The target was a DUF4279 domain-containing protein from the bacterium Comamonas; the chain modeled here may be one domain of it. The binder was a nanobody of 113 residues, and both chains are numbered sequentially.

Target sequence: MQFDDDYPSCLETYATLRIFSEKLSAAEIAVALGLSATESFSRGDFFGSKGRIRRHSGWLLSTQGLVTSRDGRRHLAWLLDRLRNKAEGLESLRKSGADLDISCYYLSVGQGGPIMSSEQMLELGQLGLDVWWDVYFDSDI

Starting binder sequence: EVQLVESGGGVVQPGGSLRLSCVASRIVFEYAPFAWYRQTPGNQRDWLATIPSNGRTFYADSVKGRFTVSRDNAKNTVYLQMNSLRPEDTALYYCRDLYLRYWGQGTLVTVSS

A model of the two together, with the target as the first chain:
């Protein structure tokens, strides 16, 4: 796939596979997928300065800070390269009650939006992964 | 299910300041974008400010420079710092988790001399 890494309608974009569970630990999610998260925590972990306790586990695989591109297709390609052989693991997590999606942060210059390829849309559909578009416009440009 | 509870409203004089708080019981607060809205009687809710999880902030022109949105992920709390308040800022103020469609009950701000 040819990417337009300097896509002029975009100021910043990144994509994150997000998995949340009331039942599974982050380690159990990692084992189910055979992948390491970029960020994770487990239900019952302490967090913050006041000793708050996580009510759910989180397992996140994000392109933020790892993939430098204004083309959303490169961010999705990075995730799909790691996920295309993980359909059984993803379905196992879904059946255990985990919530899964891909969140796409996208900051537009004011006109134009993210590009997706038909091939990537097919792969996401076969993996059962919804994409949520978190789109913003920078009025200061 | 997400529950959102706003607080910190009250009565202030023109030129005064208030800080509103919104406490969320969302599964993963720090990975959701949050926004503040306000509503006067008989009108639609007006968007004021948004803070995505990456820490950027976005504001409506009517409040830019006077209001500041922030978040404390350890406390599952979003804040709206309101400075240089005017009588037209009198409204019921709501926070909203932009990923989910639920609203809180709101907190009333009254600006009068």
């Amino acid at each position: 796939m040819q990417f337009d890494d300097d896509y002029p309608s975009c100021l910043e974009t990144y994509a994150t596979l997000r998995i949340f569970s009331e039942k599974l630990s982050a380690a159990e999610i990692a084992v189910a997928l055979g992948l390491s998260a970029t960020e994770s925590f487990s239900r019952g972990d302490f967090f913050g300065s006041k000793g708050r306790i996580r009510r759910h586990s989180g397992w996140l695989l994000s392109t933020q800070g790892l993939v430098t591109s204004r083309d959303g297709r490169r961010h999705l390609a990075w995730l799909l390269d790691r996920l295309r052989n993980k359909a059984e693991g993803l379905e196992s997590l879904r059946k255990s009650g985990a919530d899964l999606d891909i969140s796409c942060y996208y900051l537009s210059v004011g006109q134009g939006g993210p590009i997706m390829s038909s091939e990537q849309m097919l792969e996401l559909g076969q993996l059962g992964l919804d994409v949520w578009w978190d789109v913003y416009f920078d009025s200061d440009i | 299910e997400v529950q959102l509870v706003e607080s910190g409203g009250g009565v202030v004089q023109p030129g005064g300041s208030l800080r509103l708080s919104c406490v969320a019981s969302r599964i993963v607060f720090e990975y959701a974008p949050f926004a503040w809205y306000r509503q006067t009687p008989g009108n639609q809710r007006d968007w004021l400010a948004t803070i995505p999880s990456n820490g950027r902030t976005f504001y409506a022109d009517s409040v830019k420079g006077r209001f500041t949105v922030s978040r404390d992920n350890a406390k599952n709390t979003v804040y709206l710092q309101m400075n240089s308040l005017r009588p037209e800022d009198t409204a019921l103020y709501y926070c909203r988790d932009l990923y989910l469609r639920y609203w809180g009950q709101g907190t009333l701000v009254t600006v009068s001399s």

The target's site was formed mostly by strands, with a few loop residues at its edge. One part was greasy, with F20, F41 and L60 lying near the charged residues R18, E39 and R54. Another was aromatic and acidic, with W132 and Y136 near D101 and D134. Y14, Y105 and L107 lined a third part, with E12 close by.

In the starting model, the binder's CDR1 covered the greasy part: V28 and Y31 packed there, and E30 formed a salt bridge with R54. P33 (CDR1) and Y99 (CDR3) lay against W132. In CDR2, N54 hydrogen-bonded to Y14 and Y105, F58 packed on L107 and Y136, and R56 paired with D138 while packing on L107.

All structures and binding outcomes described here were computed from predicted interfaces; none has been measured. Each variant was compared with the best design up to that point, called the parent.

### Trial 1: P33R and Y99N

When P33R and Y99N were modeled together, the complex with the target was predicted to be destabilized, and the parent was kept. In the parent, binder P33 packed on W132, while Y99 packed on the same residue and hydrogen-bonded to D101. Neither new side chain could be placed reliably. A likely factor was the loss of aromatic surface against W132, but the pair was not separated.

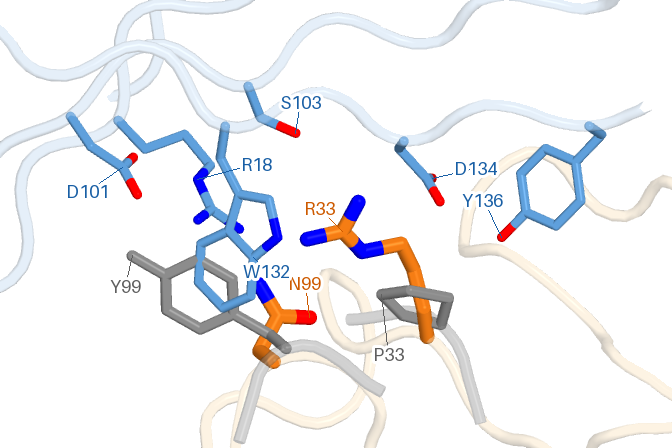
P33R and Y99N in the binder, with the old side chains in gray, the new ones in orange, and target residues R18, D101, S103, W132, D134 and Y136 in blue. Each close-up shows one of several predicted models, with close polar atoms joined by dashes; a bond that most other predictions lack is treated as absent in the text.

### Trial 2: Y31F and S53Y

With Y31F and S53Y, binding was predicted to weaken, and the parent stayed in place. Y31 (CDR1) had packed on F20, E39, F41 and L60, with hydrogen bonds to R18 (through its backbone) and E39. F31 kept the greasy packing but neither hydrogen bond. S53 (CDR2) had made only slight contact with Y14, whereas Y53 hydrogen-bonded to E39, and binder N76 newly packed on F47. These gains did not explain the poorer result.

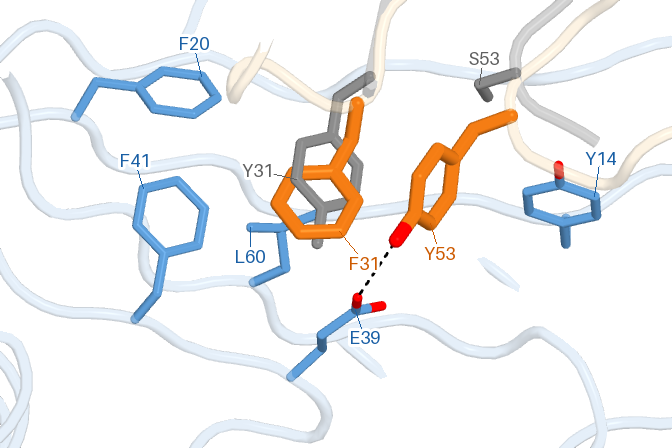
Y31F and S53Y in the binder, near target residues Y14, F20, E39, F41 and L60.

### Trial 3: I27T, P33L and R56T

Once I27T, P33L and R56T were in the sequence, affinity was predicted to be far lower, so the parent was unchanged. I27 (CDR1) had no steady contact to lose, P33 had packed on W132, and R56 (CDR2) had packed on L107 and paired with D138. The new side chains had no dependable placement. Threonine cannot replace arginine's charge, which may have contributed, though three substitutions were made at once.

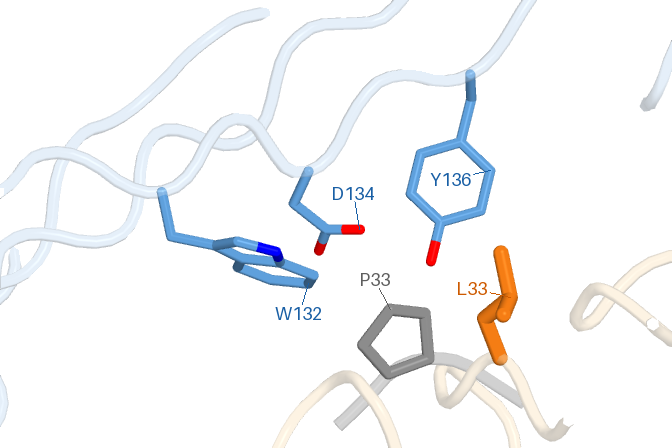
P33L in the binder, near target residues W132, D134 and Y136.

### Trial 4: I27N and N54V

Per the model, the variant carrying I27N and N54V probably had impaired recognition of the target, and it was not carried forward. N54 (CDR2) had hydrogen-bonded to Y14 and Y105 and packed on Y105; I27 had made no steady contact. The model gave no trustworthy position for either replacement. Valine's side chain cannot hydrogen-bond, a plausible reason for the loss, although I27N was not tested apart from it.

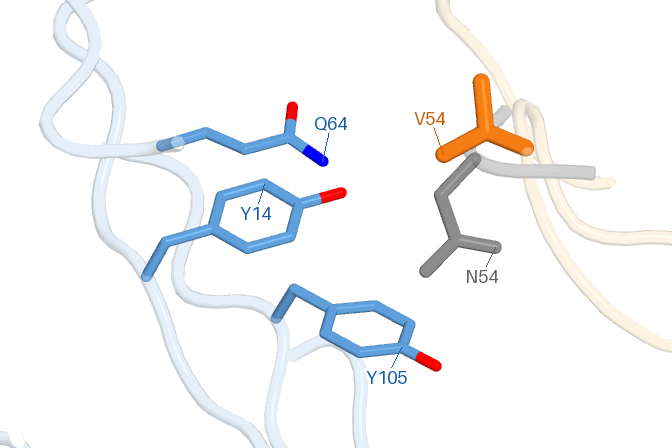
N54V in the binder, near target residues Y14, Q64 and Y105.

### Trial 5: Y99I

Binding was evaluated for Y99I alone, which was predicted to hurt binding; the parent remained. Y99 (CDR3) had hydrogen-bonded to D101 and packed on W132. I99 kept the packing but lost the hydrogen bond. Greasy contact with W132 was probably not enough beside an acidic residue.

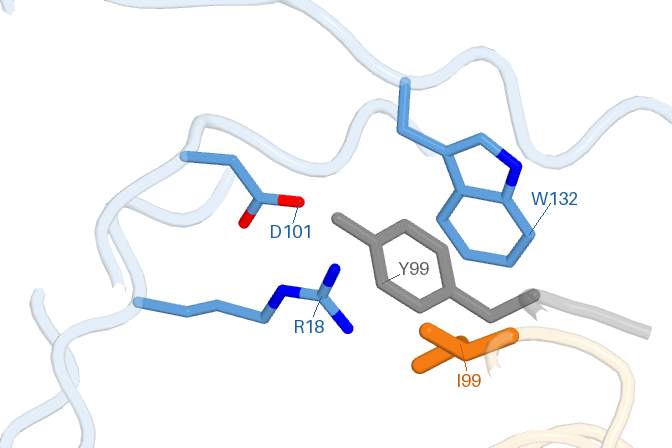
Y99I in the binder, near target residues R18, D101 and W132.

### Trial 6: Y31F

When Y31F was modeled alone, the complex was predicted to be essentially unaffected, and the parent was retained. F31 still packed on F20, E39, F41 and L60, although the hydrogen bonds to R18 and E39 were gone. The aromatic ring probably mattered more here than the hydroxyl. By comparison with the earlier pair, S53Y was the likelier source of that variant's loss.

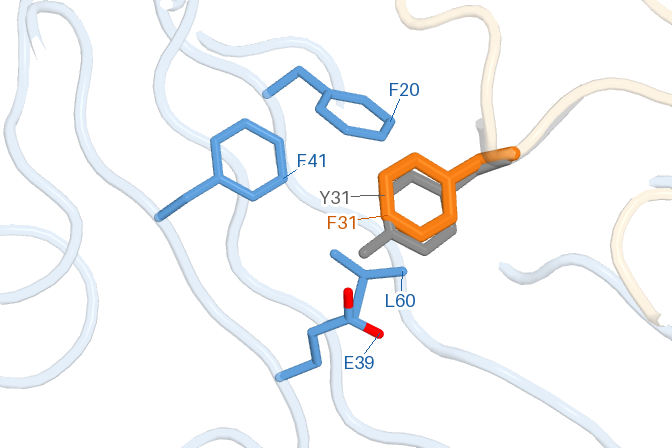
Y31F in the binder, near target residues F20, E39, F41 and L60.

### Trial 7: P33S and Y99R

With P33S and Y99R, binding was predicted to improve, and this variant became the new parent. P33 had packed on W132; S33 instead hydrogen-bonded to D134. Y99 had packed on W132 and hydrogen-bonded to D101; R99 kept both neighbors, now through salt bridges with the target's D99 and D101 and packing on D101 and W132. It also lay near R18, a like charge. Positive charge probably suited this acidic patch, but the two substitutions were not separated.

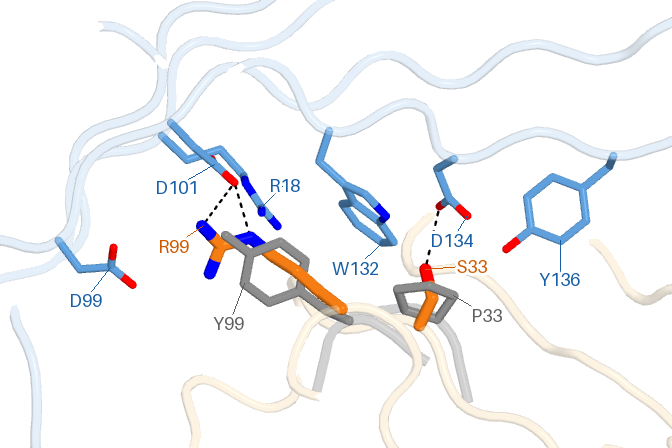
P33S and Y99R in the binder, near target residues R18, D99, D101, W132, D134 and Y136.

### Trial 8: I27V, V28I and Y31N

Once I27V, V28I and Y31N were in the sequence, affinity was predicted to be higher, and the variant became the parent. V27 gained a backbone hydrogen bond to H56. I28 kept V28's packing on F20 and F41 and added G58 and L60, while giving up H56. N31 hydrogen-bonded to R18 and packed on R18 and L60, in place of Y31's wider packing and its hydrogen bond to E39. Elsewhere in the binder, R26 moved from near R55 into a salt bridge with E22, and S33 added a hydrogen bond to Y136. The larger I28 may have made up for some of the greasy contact lost with Y31, but no single change could be credited.

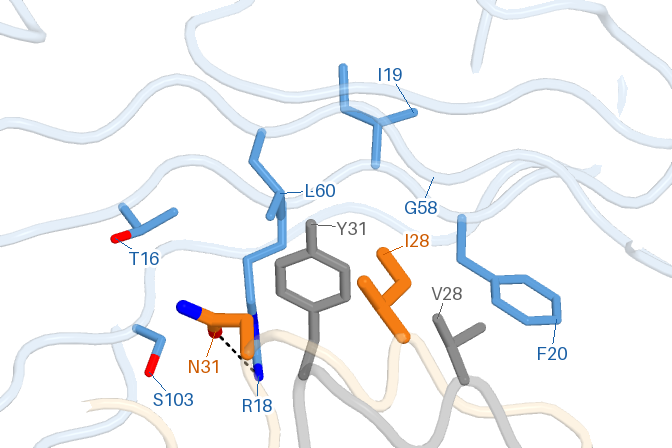
V28I and Y31N in the binder, near target residues T16, R18, I19, F20, G58, L60 and S103.

### Trial 9: N54S and F58Y

Per the model, N54S and F58Y together probably impaired recognition of the target severely, and the parent was kept. N54 had hydrogen-bonded to Y14 and Y105 and packed on both; F58 (CDR2) had packed on L107 and Y136. Neither replacement settled into a reliable position. Serine is smaller than asparagine, and tyrosine brings a polar hydroxyl to a greasy contact; either might have mattered.

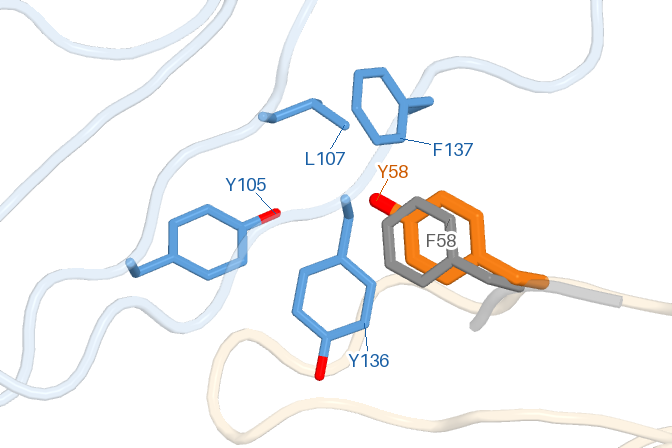
F58Y in the binder, near target residues Y105, L107, Y136 and F137.

### Trial 10: S33L and R99V

Binding was evaluated for S33L with R99V, a pair predicted to hurt binding badly, and the parent stood. S33 had hydrogen-bonded to D134 and Y136, while R99 had paired with D101 and packed on W132. The modeled positions of L33 and V99 could not be trusted. Both replacements were greasy and could not restore the polar contacts, a likely reason for the drop.

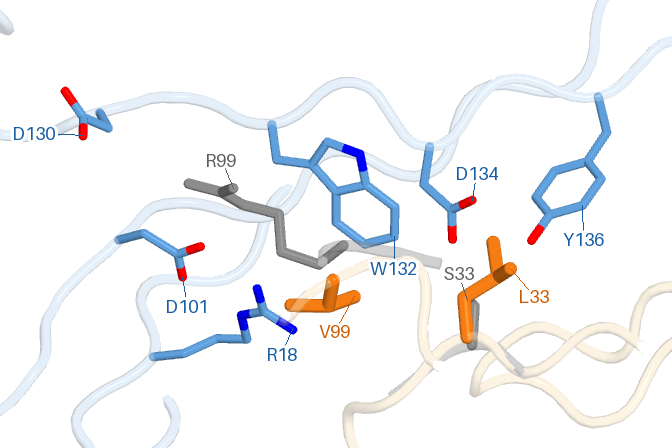
S33L and R99V in the binder, laid onto the parent's pose near target residues R18, D101, D130, W132, D134 and Y136.

### Trial 11: N54V and R99G

When N54V and R99G were modeled together, the complex was predicted to be strongly destabilized, leaving the parent in place. N54 had supplied hydrogen bonds to Y14 and Y105, and R99 its salt bridge with D101 and packing on W132. No firm placement emerged for either new residue. Valine lacks the polar group and glycine has no side chain, so both sets of contacts were probably lost.

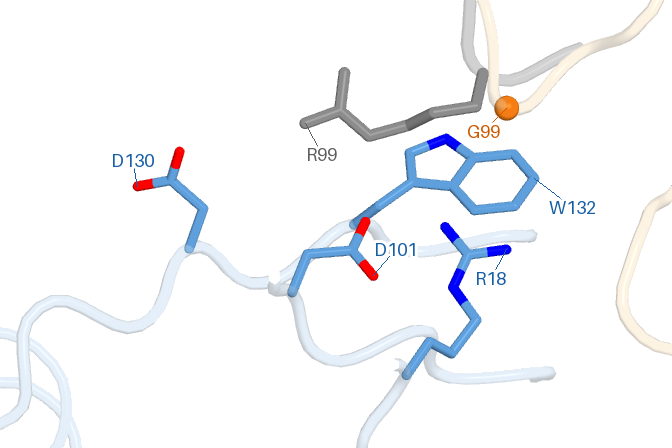
R99G in the binder, laid onto the parent's pose near target residues R18, D101, D130 and W132.

### Trial 12: V27L and R99T

With V27L and R99T, binding was predicted to weaken greatly, and neither substitution was kept. V27 had hydrogen-bonded to H56 through its backbone, and R99 had paired with D101 and packed on W132. The variant's contacts were too uncertain to read. Threonine is polar but uncharged, so it could not have kept the salt bridge; the share due to V27L was unknown.

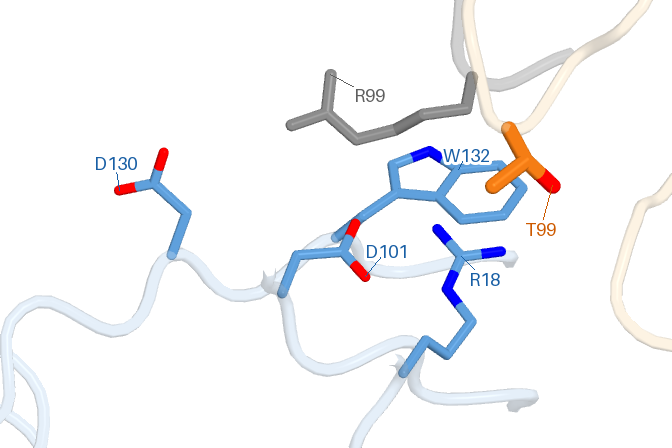
R99T in the binder, laid onto the parent's pose near target residues R18, D101, D130 and W132.

### Trial 13: E30D

Once E30D was in the sequence, affinity was predicted to be far lower, and the parent was kept. E30 (CDR1) had formed a salt bridge with R54. D30 kept that bridge but now lay close to E39, which carries the same negative charge. That repulsion may have contributed, though the contacts did not fully explain so large a drop.

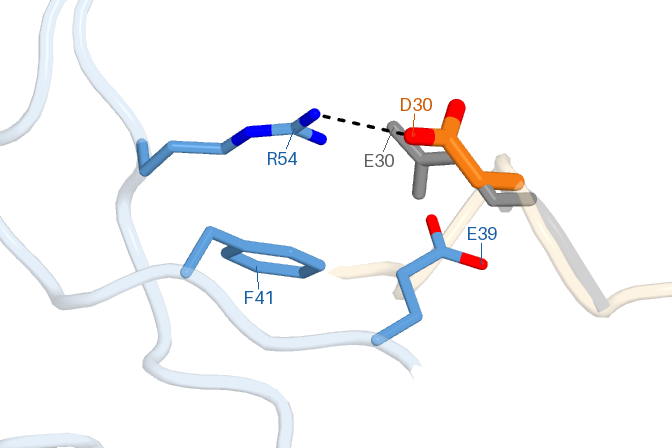
E30D in the binder, near target residues E39, F41 and R54.

### Trial 14: R56M

Per the model, R56M probably impaired recognition of the target severely, and the parent was unchanged. In this parent, R56 formed a salt bridge with E12 and packed on L107. M56 had no dependable modeled position. Methionine could in principle pack on a leucine but has no charge to offer E12, which probably counted against it.

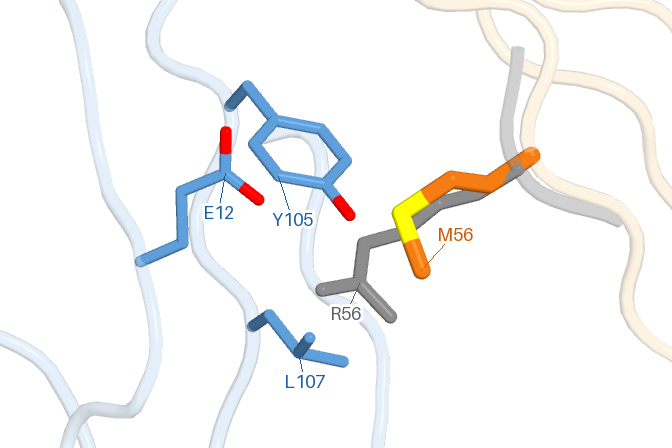
R56M in the binder, laid onto the parent's pose near target residues E12, Y105 and L107.

### Trial 15: R56Q

Binding was evaluated for R56Q, which was predicted to hurt binding badly; the parent remained. The same salt bridge with E12 and packing on L107 were at stake, and Q56 could not be placed with certainty. Glutamine is polar but neutral, so polarity without positive charge was probably not enough.

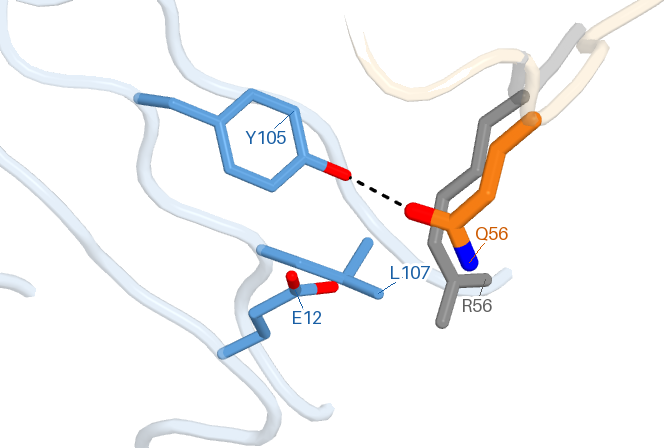
R56Q in the binder, near target residues E12, Y105 and L107.

### Trial 16: R26L, N31T and R56I

When R26L, N31T and R56I were modeled together, the complex was predicted to be strongly destabilized, and the parent was retained. L26 lost the salt bridge with E22 and only grazed H56. T31 kept packing on L60 but lost the hydrogen bond to R18. I56 lost both E12 and L107, with only a faint contact to Y105. Two salt bridges disappeared at once, a probable cause, though the three effects could not be divided.

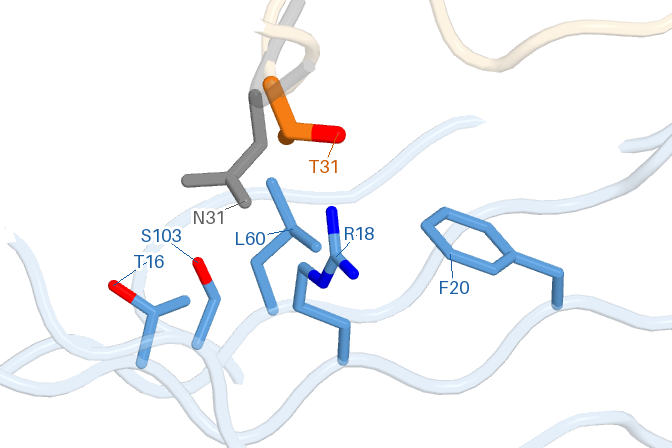
N31T in the binder, near target residues T16, R18, F20, L60 and S103.

### Trial 17: N31I

With N31I alone, binding was predicted to weaken greatly, and the parent was kept. I31 packed on R18, F20 and L60, more greasy contact than N31 had made, but it lost the hydrogen bond to R18. Nearby, V27 lost its backbone hydrogen bond to H56, and I28 no longer packed on G58 or L60. The added packing probably did not repay those losses.

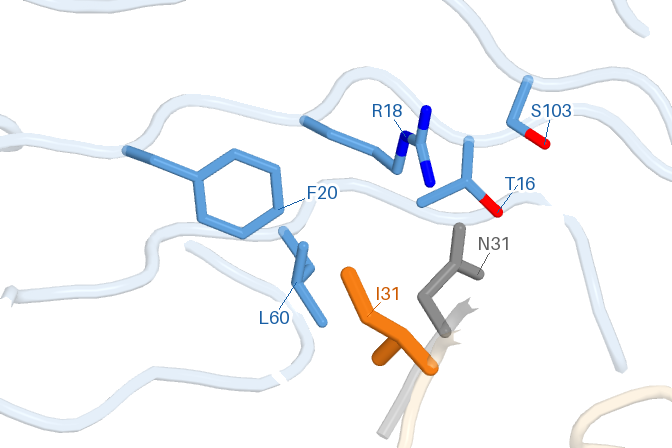
N31I in the binder, near target residues T16, R18, F20, L60 and S103.

### Trial 18: R101S

Once R101S was in the sequence, affinity was predicted to be higher, and the variant became the parent. Neither R101 nor S101 (CDR3) made a steady contact with the target, so the contacts did not explain the gain.

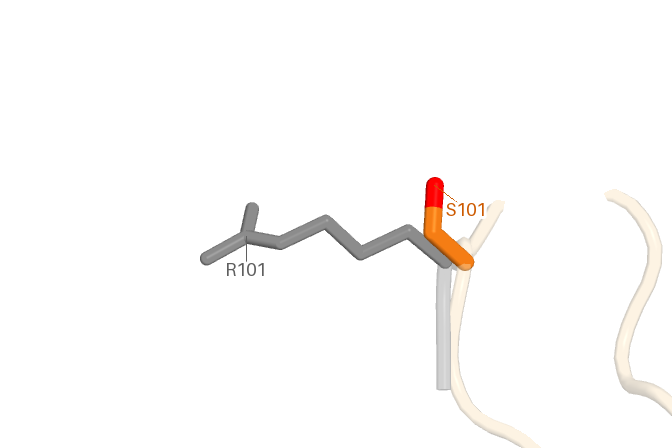
R101S in the binder, with no target residue close enough to be drawn.

### The final design

The best design overall was the R101S variant, which carried I27V, V28I, Y31N, P33S, Y99R and R101S relative to the start. It was predicted to bind far better than the starting design, and its interface was modeled with confidence.

Final binder sequence: EVQLVESGGGVVQPGGSLRLSCVASRVIFENASFAWYRQTPGNQRDWLATIPSNGRTFYADSVKGRFTVSRDNAKNTVYLQMNSLRPEDTALYYCRDLRLSYWGQGTLVTVSS

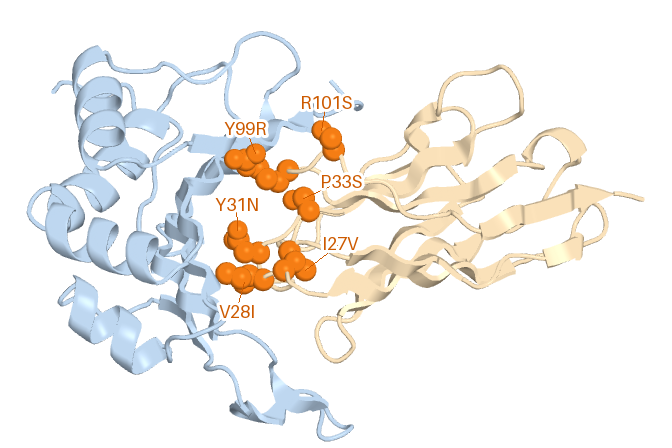
The whole final complex, with the target in pale blue, the binder in pale orange, and side chains that differ from the start as orange spheres.

### What this target wants from a binder

The predictions most clearly favored arginine at position 56, where it met E12 and L107. Methionine and glutamine each failed there alone, and threonine and isoleucine failed in combinations. Glutamate was favored at position 30, facing R54; even aspartate, with the same charge, was predicted to be much worse.

At position 99, the predictions favored a long, positively charged side chain that could reach D101 and lie on W132. Arginine arrived together with S33, so its own share is unproven, but no smaller or uncharged replacement tried there did well. A small polar residue at position 33 suited D134 and Y136, whereas arginine and leucine appeared only in losing combinations.

Beside R18 and L60, asparagine was favored at position 31 in the later designs, and isoleucine alone was poor. In the starting design, an aromatic residue had also served. Position 28 called for a greasy side chain against F20, F41 and L60. Asparagine at 54, near Y14 and Y105, and phenylalanine at 58, on L107 and Y136, are best kept, though their replacements were never tested alone.

The main things to avoid are uncharged residues at 56 and extra grease where polar or charged contacts already hold. Tyrosine at 53 also looked unhelpful. Serine at 101 was favored for reasons the contacts do not show.